The site on this target, a nickel uptake substrate-specific transmembrane region from Rosistilla, posed a problem of mixed chemistry. A binder had to cover a few hydrophobic side chains on exposed strands while accommodating the charged and polar groups around them, which are costly to strip of water.

Target sequence: MPETGLVEGTVTMDGQPLPNVSIVFQPQDDPKARASMALSDEQGHYSLSYHADKQGALIGPHKVSVTTPSDAPDPSGQAKEPIPAKYNSKSELVVEVQAGSNDIPLELTSK

The starting minibinder, 88 residues long: MKKYKVDDFDVDMWEIEKKNILVVHVYKDDIELFIIYFKKSKKIFILLLKDGDVIYKVLEDGKEEGLKIVKGFSEVIKKIIEKIINKA

In silico complex, binder last:
Amino acid sequence: MPETGLVEGTVTMDGQPLPNVSIVFQPQDDPKARASMALSDEQGHYSLSYHADKQGALIGPHKVSVTTPSDAPDPSGQAKEPIPAKYNSKSELVVEVQAGSNDIPLELTSK
Amino acid sequence: MKKYKVDDFDVDMWEIEKKNILVVHVYKDDIELFIIYFKKSKKIFILLLKDGDVIYKVLEDGKEEGLKIVKGFSEVIKKIIEKIINKA
Repeated sequence: MPETGLVEGTVTMDGQPLPNVSIVFQPQDDPKARASMALSDEQGHYSLSYHADKQGALIGPHKVSVTTPSDAPDPSGQAKEPIPAKYNSKSELVVEVQAGSNDIPLELTSK
Repeated sequence: MKKYKVDDFDVDMWEIEKKNILVVHVYKDDIELFIIYFKKSKKIFILLLKDGDVIYKVLEDGKEEGLKIVKGFSEVIKKIIEKIINKA
């Protein structure tokens, strides 16, 4: 079973907490490696799950994507993404996960 | 936790009771598909990533719970993944 590091932190936009966003950590060392995910809470805090019985993310570099799951559809019937593309569809966020515990804040900017 | 296989894709399903959601994670190679069912609003958020980049997302109404979602979406999921894999 591959080793994971525990990962938690706070996601913010322009210094303000981002509640209820989806967060995915995709390993960069192995293209076949399983991603980890979380949903942020009301204070913007997240804690990654690797799968149902294991927390965290694989050790190593990860590309991170942050996406808004909207509870209300837009008038076109398609969800739109208010978070800039550099944090999801063209993600430039890369972080390192180490063994043990990791506190990884995700400090996004709207510009 | 419930684990399934849809063709060559691994499928995991679990609940996050604190947020009242059911998560279905389907993955193979650099493709990750998350299907998140919000139990209170009864909406389904579908998030598809390739190599860590979000390439598709949608929020839909009126879907059933976990196992039905996986079985009901198998052909749609296959088509989405096939388009991406075969064109990659």

All structures and binding outcomes here were a model's predictions, not experimental observations. Every change was made in the binder and compared with the baseline, the best design up to that point.

## Variant 1: D12H, D29E

D12 formed a salt bridge with target R34, and loop residue D29 grazed target P31, K32 and A33. Placed in the baseline, D12H and D29E seemed inconsequential for predicted binding. H12 hydrogen-bonded to R34 and E29 lay against K32, perhaps making up for the lost ion pair.

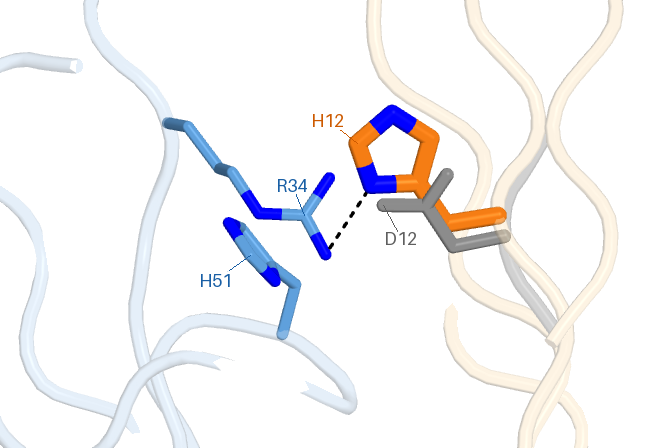
D12H beside target R34 and H51, with the old side chain gray, the new one orange and target residues blue. In every panel, a dashed line is a polar contact in that particular model; the description keeps to bonds found in a majority of the models.

## Variant 2: D12W, K57V

D12 paired with target R34. Strand residue K57 bridged to target E81, hydrogen-bonded to the T68 and K80 backbones, and touched T67 and A79. For D12W with K57V, computed binding held steady. W12 rested on R34 and V57 on T67, so nonpolar contact may have offset both missing salt bridges.

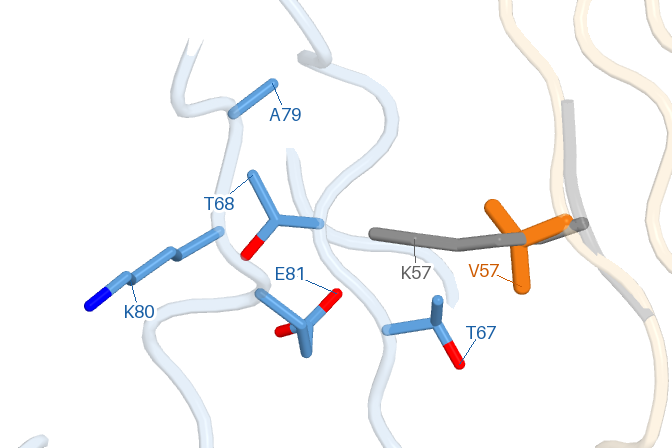
K57V with target T67, T68, A79, K80 and E81.

## Variant 3: E32Q, L47R, D53N

E32 hydrogen-bonded to the target's A35 backbone and L47 lay on target T67. Binder D53 bridged to target K63, touched S89 and bonded to the S91 backbone. Together, E32Q, L47R and D53N reduced predicted target engagement. Q32 added hydrogen bonds to target Q26 and A33, and R47 to S22 and T67, but N53 lost K63. The new bonds possibly failed to repay the cost of desolvating an arginine.

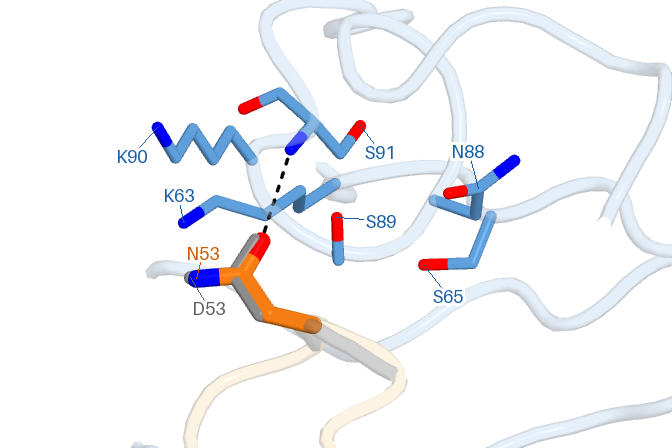
D53N with target K63, S65 and N88 to S91.

## Variant 4: D29E, F38Y, L59A

D29 skimmed the target's P31 loop, F38 sat on target P69, and L59 on target S70 and D71. D29E, F38Y and L59A yielded a binder modelled as equivalent to the baseline. E29 reached target K32, Y38 only brushed L39 and P69, and A59 kept both partners, suggesting that leucine's bulk was dispensable.

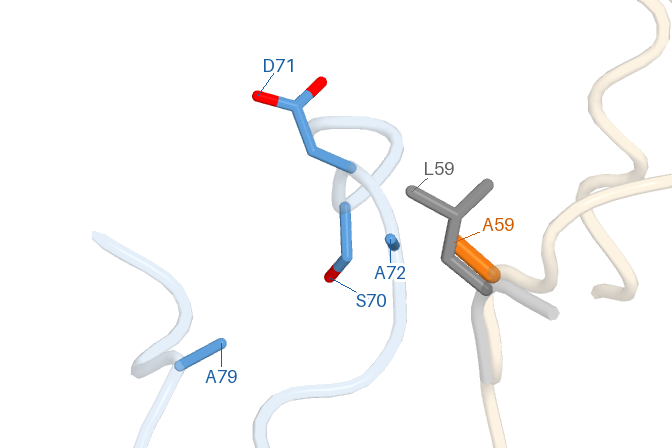
L59A with target S70, D71, A72 and A79.

## Variant 5: D12E, V58K

D12 held its salt bridge to target R34, while V58 hardly reached target A79. For predicted binding, D12E with V58K was beneficial, and this became the baseline. E12 kept the bridge, K58 found no stable partner, and binder K19 gained a hydrogen bond to the target's L39 backbone. Glutamate's extra reach may have eased the pairing, though neither change was tested alone.

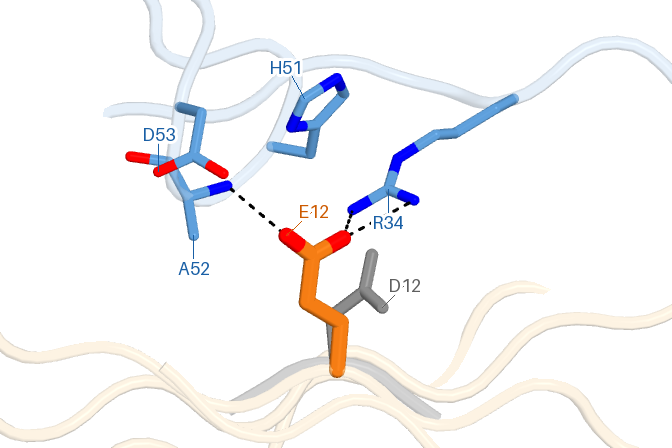
D12E with target R34, H51, A52 and D53.

## Variant 6: I16D, D51N

I16 had no lasting target contact, and loop residue D51 hydrogen-bonded through its backbone to target K63. I16D and D51N made computed binding no different. D16 stayed unengaged and N51 kept the bond, as expected of an interaction made by the main chain.

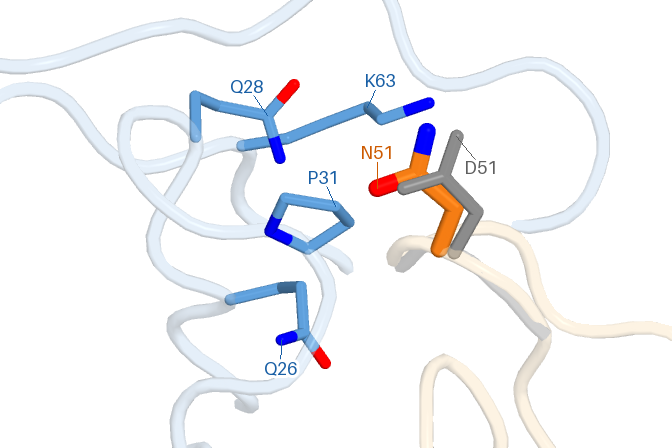
D51N with target Q26, Q28, P31 and K63.

## Variant 7: Y27Q, L49K, K57Q

Y27 lay against target R34 and L49 against target V24, while K57 engaged target T67, T68 and E81. Y27Q, L49K and K57Q appeared highly unfavorable to predicted binding. The complex could not be placed reliably, leaving no contacts to interpret. Forcing a lysine charge against hydrophobic V24 was one plausible cause.

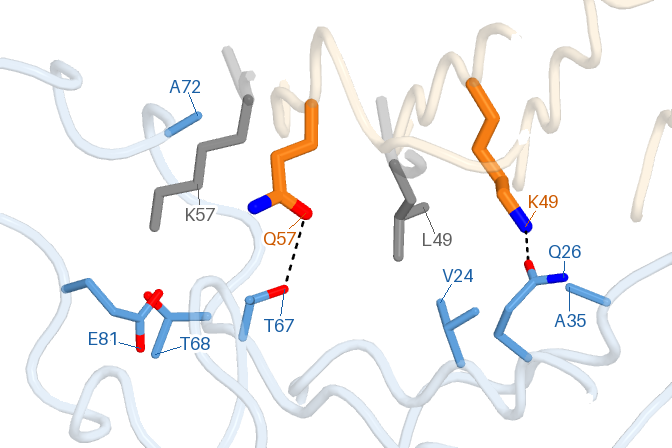
K57Q and L49K with target residues including V24, T67, T68 and E81.

## Variant 8: Y27H, E32N, D51N

Y27 touched target R34, E32 bonded to the target's A35 backbone, and the D51 backbone bonded to target K63. For Y27H, E32N and D51N, modelled binding was higher, and all three entered the baseline. Each kept its partner and added a hydrogen bond: H27 to the target's K32 backbone, N32 to target Q26 and N51 to target Q28. Binder E12 also bonded to target H51. Compact groups able to both donate and accept probably suited this polar patch, although D51N had brought no gain alongside I16D.

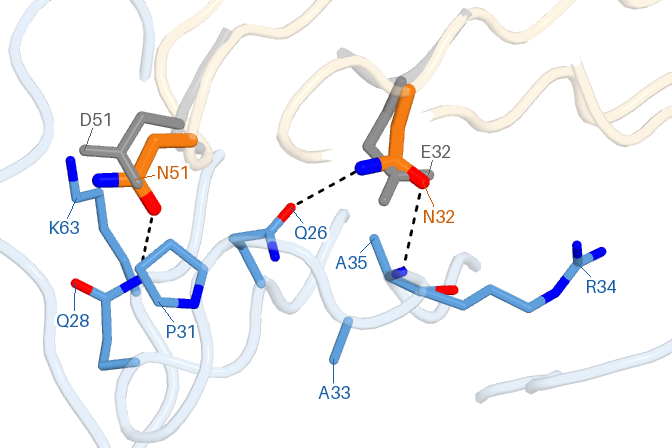
E32N and D51N with target residues including Q26, Q28, A35 and K63.

## Variant 9: F45R, D53Q

F45 rested on target P69, and binder D53 engaged target K63, S89 and S91. The predicted effect of F45R with D53Q was reduced engagement. R45 hydrogen-bonded to target S22, T67 and T68, while Q53 touched K63 without a salt bridge. Binder N51 lost its bond to Q28. As in variant 3, an arginine replacing a hydrophobic residue may have cost more than its bonds returned.

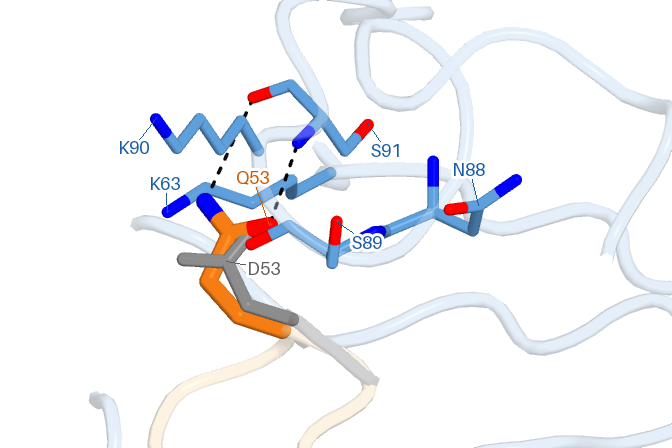
D53Q with target K63 and N88 to S91.

## Variant 10: N32S, K57D

N32 linked target Q26 and A35, and K57 bonded to target T68 and bridged to E81. N32S and K57D yielded a looser binder in the model. S32 seemed too short to hold either partner, and D57 retained only a contact with T67. Since valine had been tolerated at 57, placing an acid near E81 may have mattered more than losing the lysine.

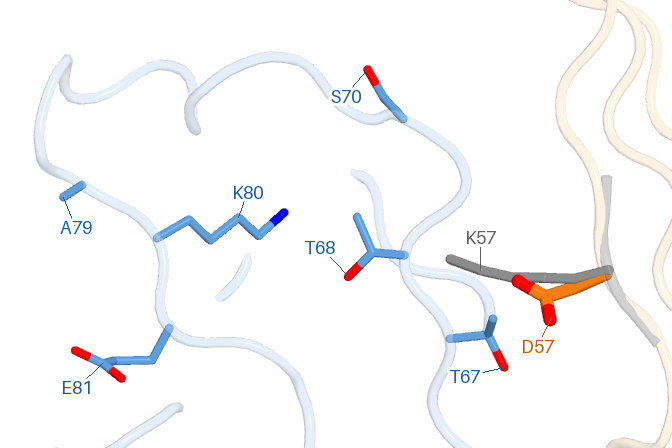
K57D with target residues including T67, T68 and E81.

## Variant 11: L49I, D53Y

L49 covered target V24, and binder D53 paired with target K63. For computed binding, L49I with D53Y was neutral. I49 preserved the hydrophobic contact. Y53 hydrogen-bonded to K63 and spread over S89 and K90, perhaps compensating for the salt bridge and for both bonds that binder N51 lost.

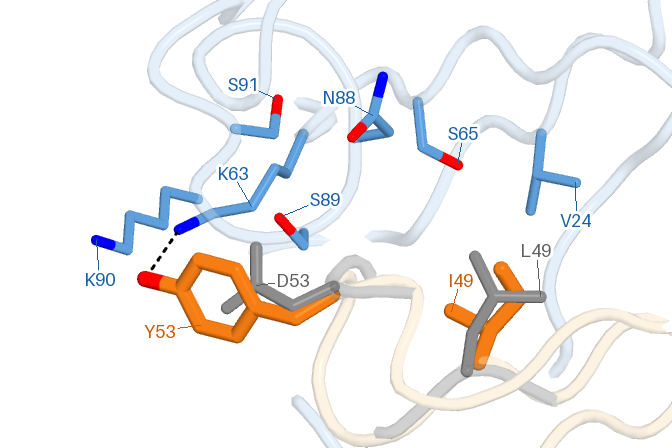
D53Y and L49I with target V24, K63, S65 and N88 to S91.

## Variant 12: L47S, K58L

L47 touched target T67, and in this baseline K58 bridged to target D71. L47S and K58L left predicted binding essentially unchanged. Neither new side chain held a target contact. Either the old contacts contributed little, or new ones from binder F38 to target L39 and binder G52 to target S65 compensated.

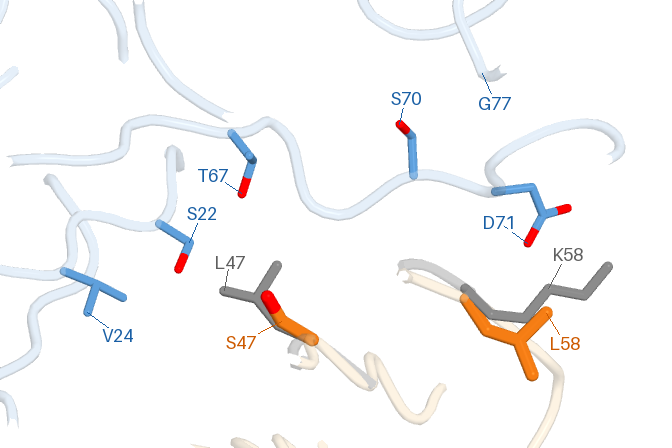
K58L and L47S with target residues including S22, T67 and D71.

## Variant 13: E12D, H27S

E12 bridged to target R34 and hydrogen-bonded to H51 and the A52 backbone. H27 lay on R34 and bonded to the target's K32 backbone. E12D with H27S seemed unfavorable to modelled binding. D12 kept the bridge but lost the H51 bond, and S27 scarcely reached R34. Both side chains were probably too short for the full set of contacts.

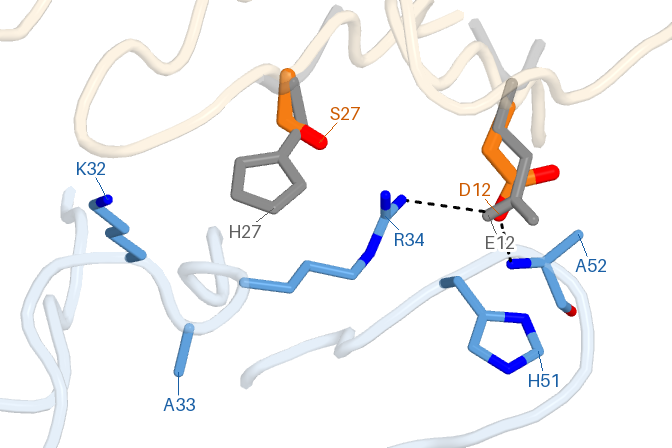
E12D and H27S with target K32, A33, R34, H51 and A52.

## Variant 14: H25Y, D53Q

H25 hydrogen-bonded to target R34, and binder D53 bridged to target K63. For H25Y with D53Q, predicted binding was lower. Y25 still touched R34 but bonded instead to the target's A35 backbone, which binder N32 no longer bonded to. Q53 lost K63, and binder E12 lost its bonds to target H51 and A52. The larger ring may have disturbed the network around R34, though D53Q had also been part of an earlier decline.

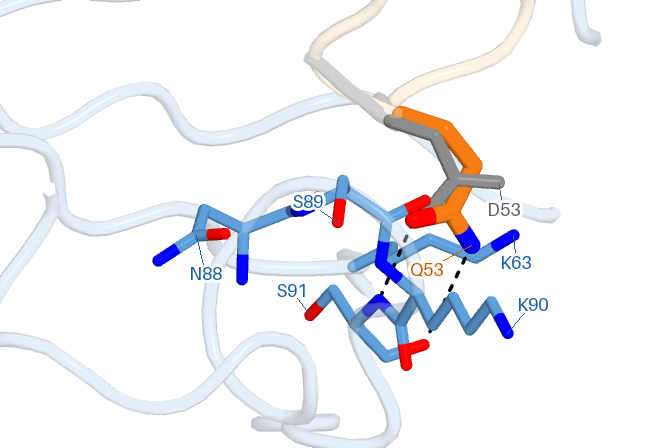
D53Q shown against target K63, N88, S89, K90 and S91.

## Variant 15: K3H, D30A, D53L

K3 bridged to the target's D53, and D30 grazed target P31 and K32. The binder's own D53 paired with target K63. With K3H, D30A and D53L, computed engagement was comparable to the baseline. H3 hydrogen-bonded to target D53, A30 stayed peripheral, and L53 lay along target K63 and S89 to S91. Hydrophobic contact with the lysines' carbon chains perhaps stood in for the charge pair.

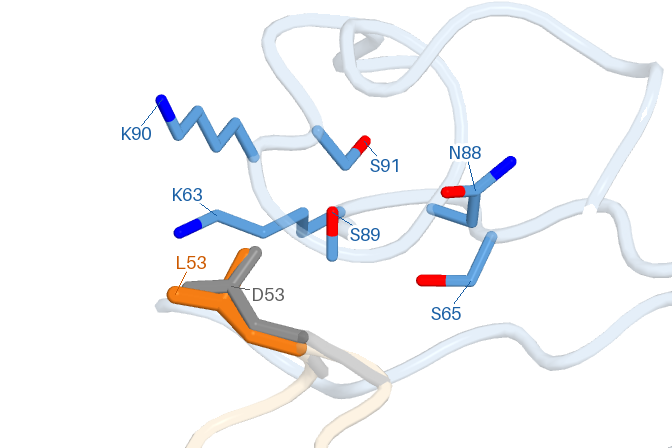
D53L with target K63, S65 and N88 to S91.

## Variant 16: M1R, H25K, F38L

M1 touched target A52 and D53, H25 bonded to target R34, and F38 sat on target P69. M1R, H25K and F38L yielded a far looser predicted binder. R1 kept only A52, L38 left P69, and binder N32 lost target A35. K25 bonded to the target's A35 and Y50 backbones but put a positive charge beside R34, a repulsion that likely contributed.

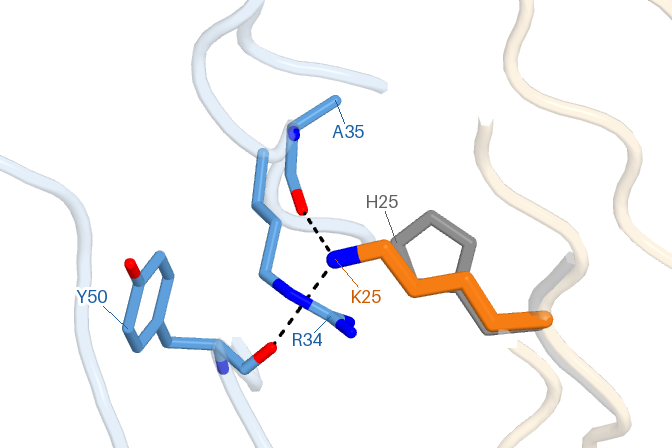
H25K with target R34, A35 and Y50.

## The best design

Variant 8 was best overall. It carried D12E, Y27H, E32N, D51N and V58K, and was predicted to bind far better than the start, with a confidently modelled interface.

Its sequence: MKKYKVDDFDVEMWEIEKKNILVVHVHKDDINLFIIYFKKSKKIFILLLKNGDVIYKKLEDGKEEGLKIVKGFSEVIKKIIEKIINKA

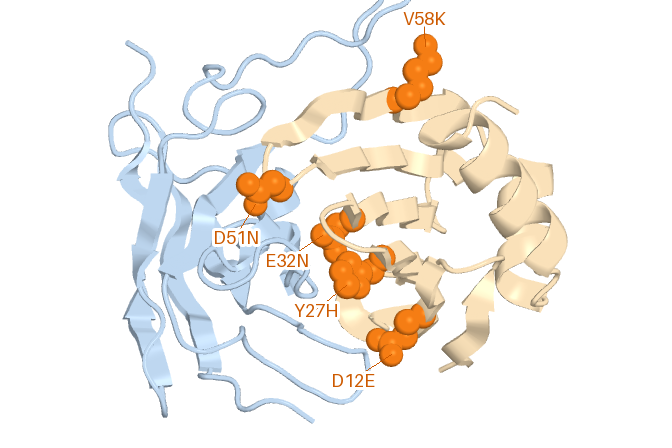
The final complex, with the target pale blue, the binder pale orange and side chains that differ from the start as orange spheres.

## What the target wanted

Because changes came in groups, preferences at single positions remained inferences. The predictions favored surrounding target R34 with a glutamate at binder position 12 and histidines at 25 and 27, with asparagines at 32 and 51 reaching target Q26 and Q28. They also favored keeping hydrophobic cover: leucine or isoleucine at 49 on target V24, and aromatic rings at 38 and 45 near target P69. Binder I21, V23, F34 and I36 covered target V24, M37 and L39 but were never varied.

The salt bridges from binder 53, 57 and 58 looked replaceable. Position 53 accepted aspartate, tyrosine or leucine, whereas every variant with an amide there fared worse. The predictions disfavored a positive charge beside target R34, an acid near target E81, serine at binder 27 or 32, and arginine or lysine in place of the hydrophobic residues at binder 45, 47 and 49.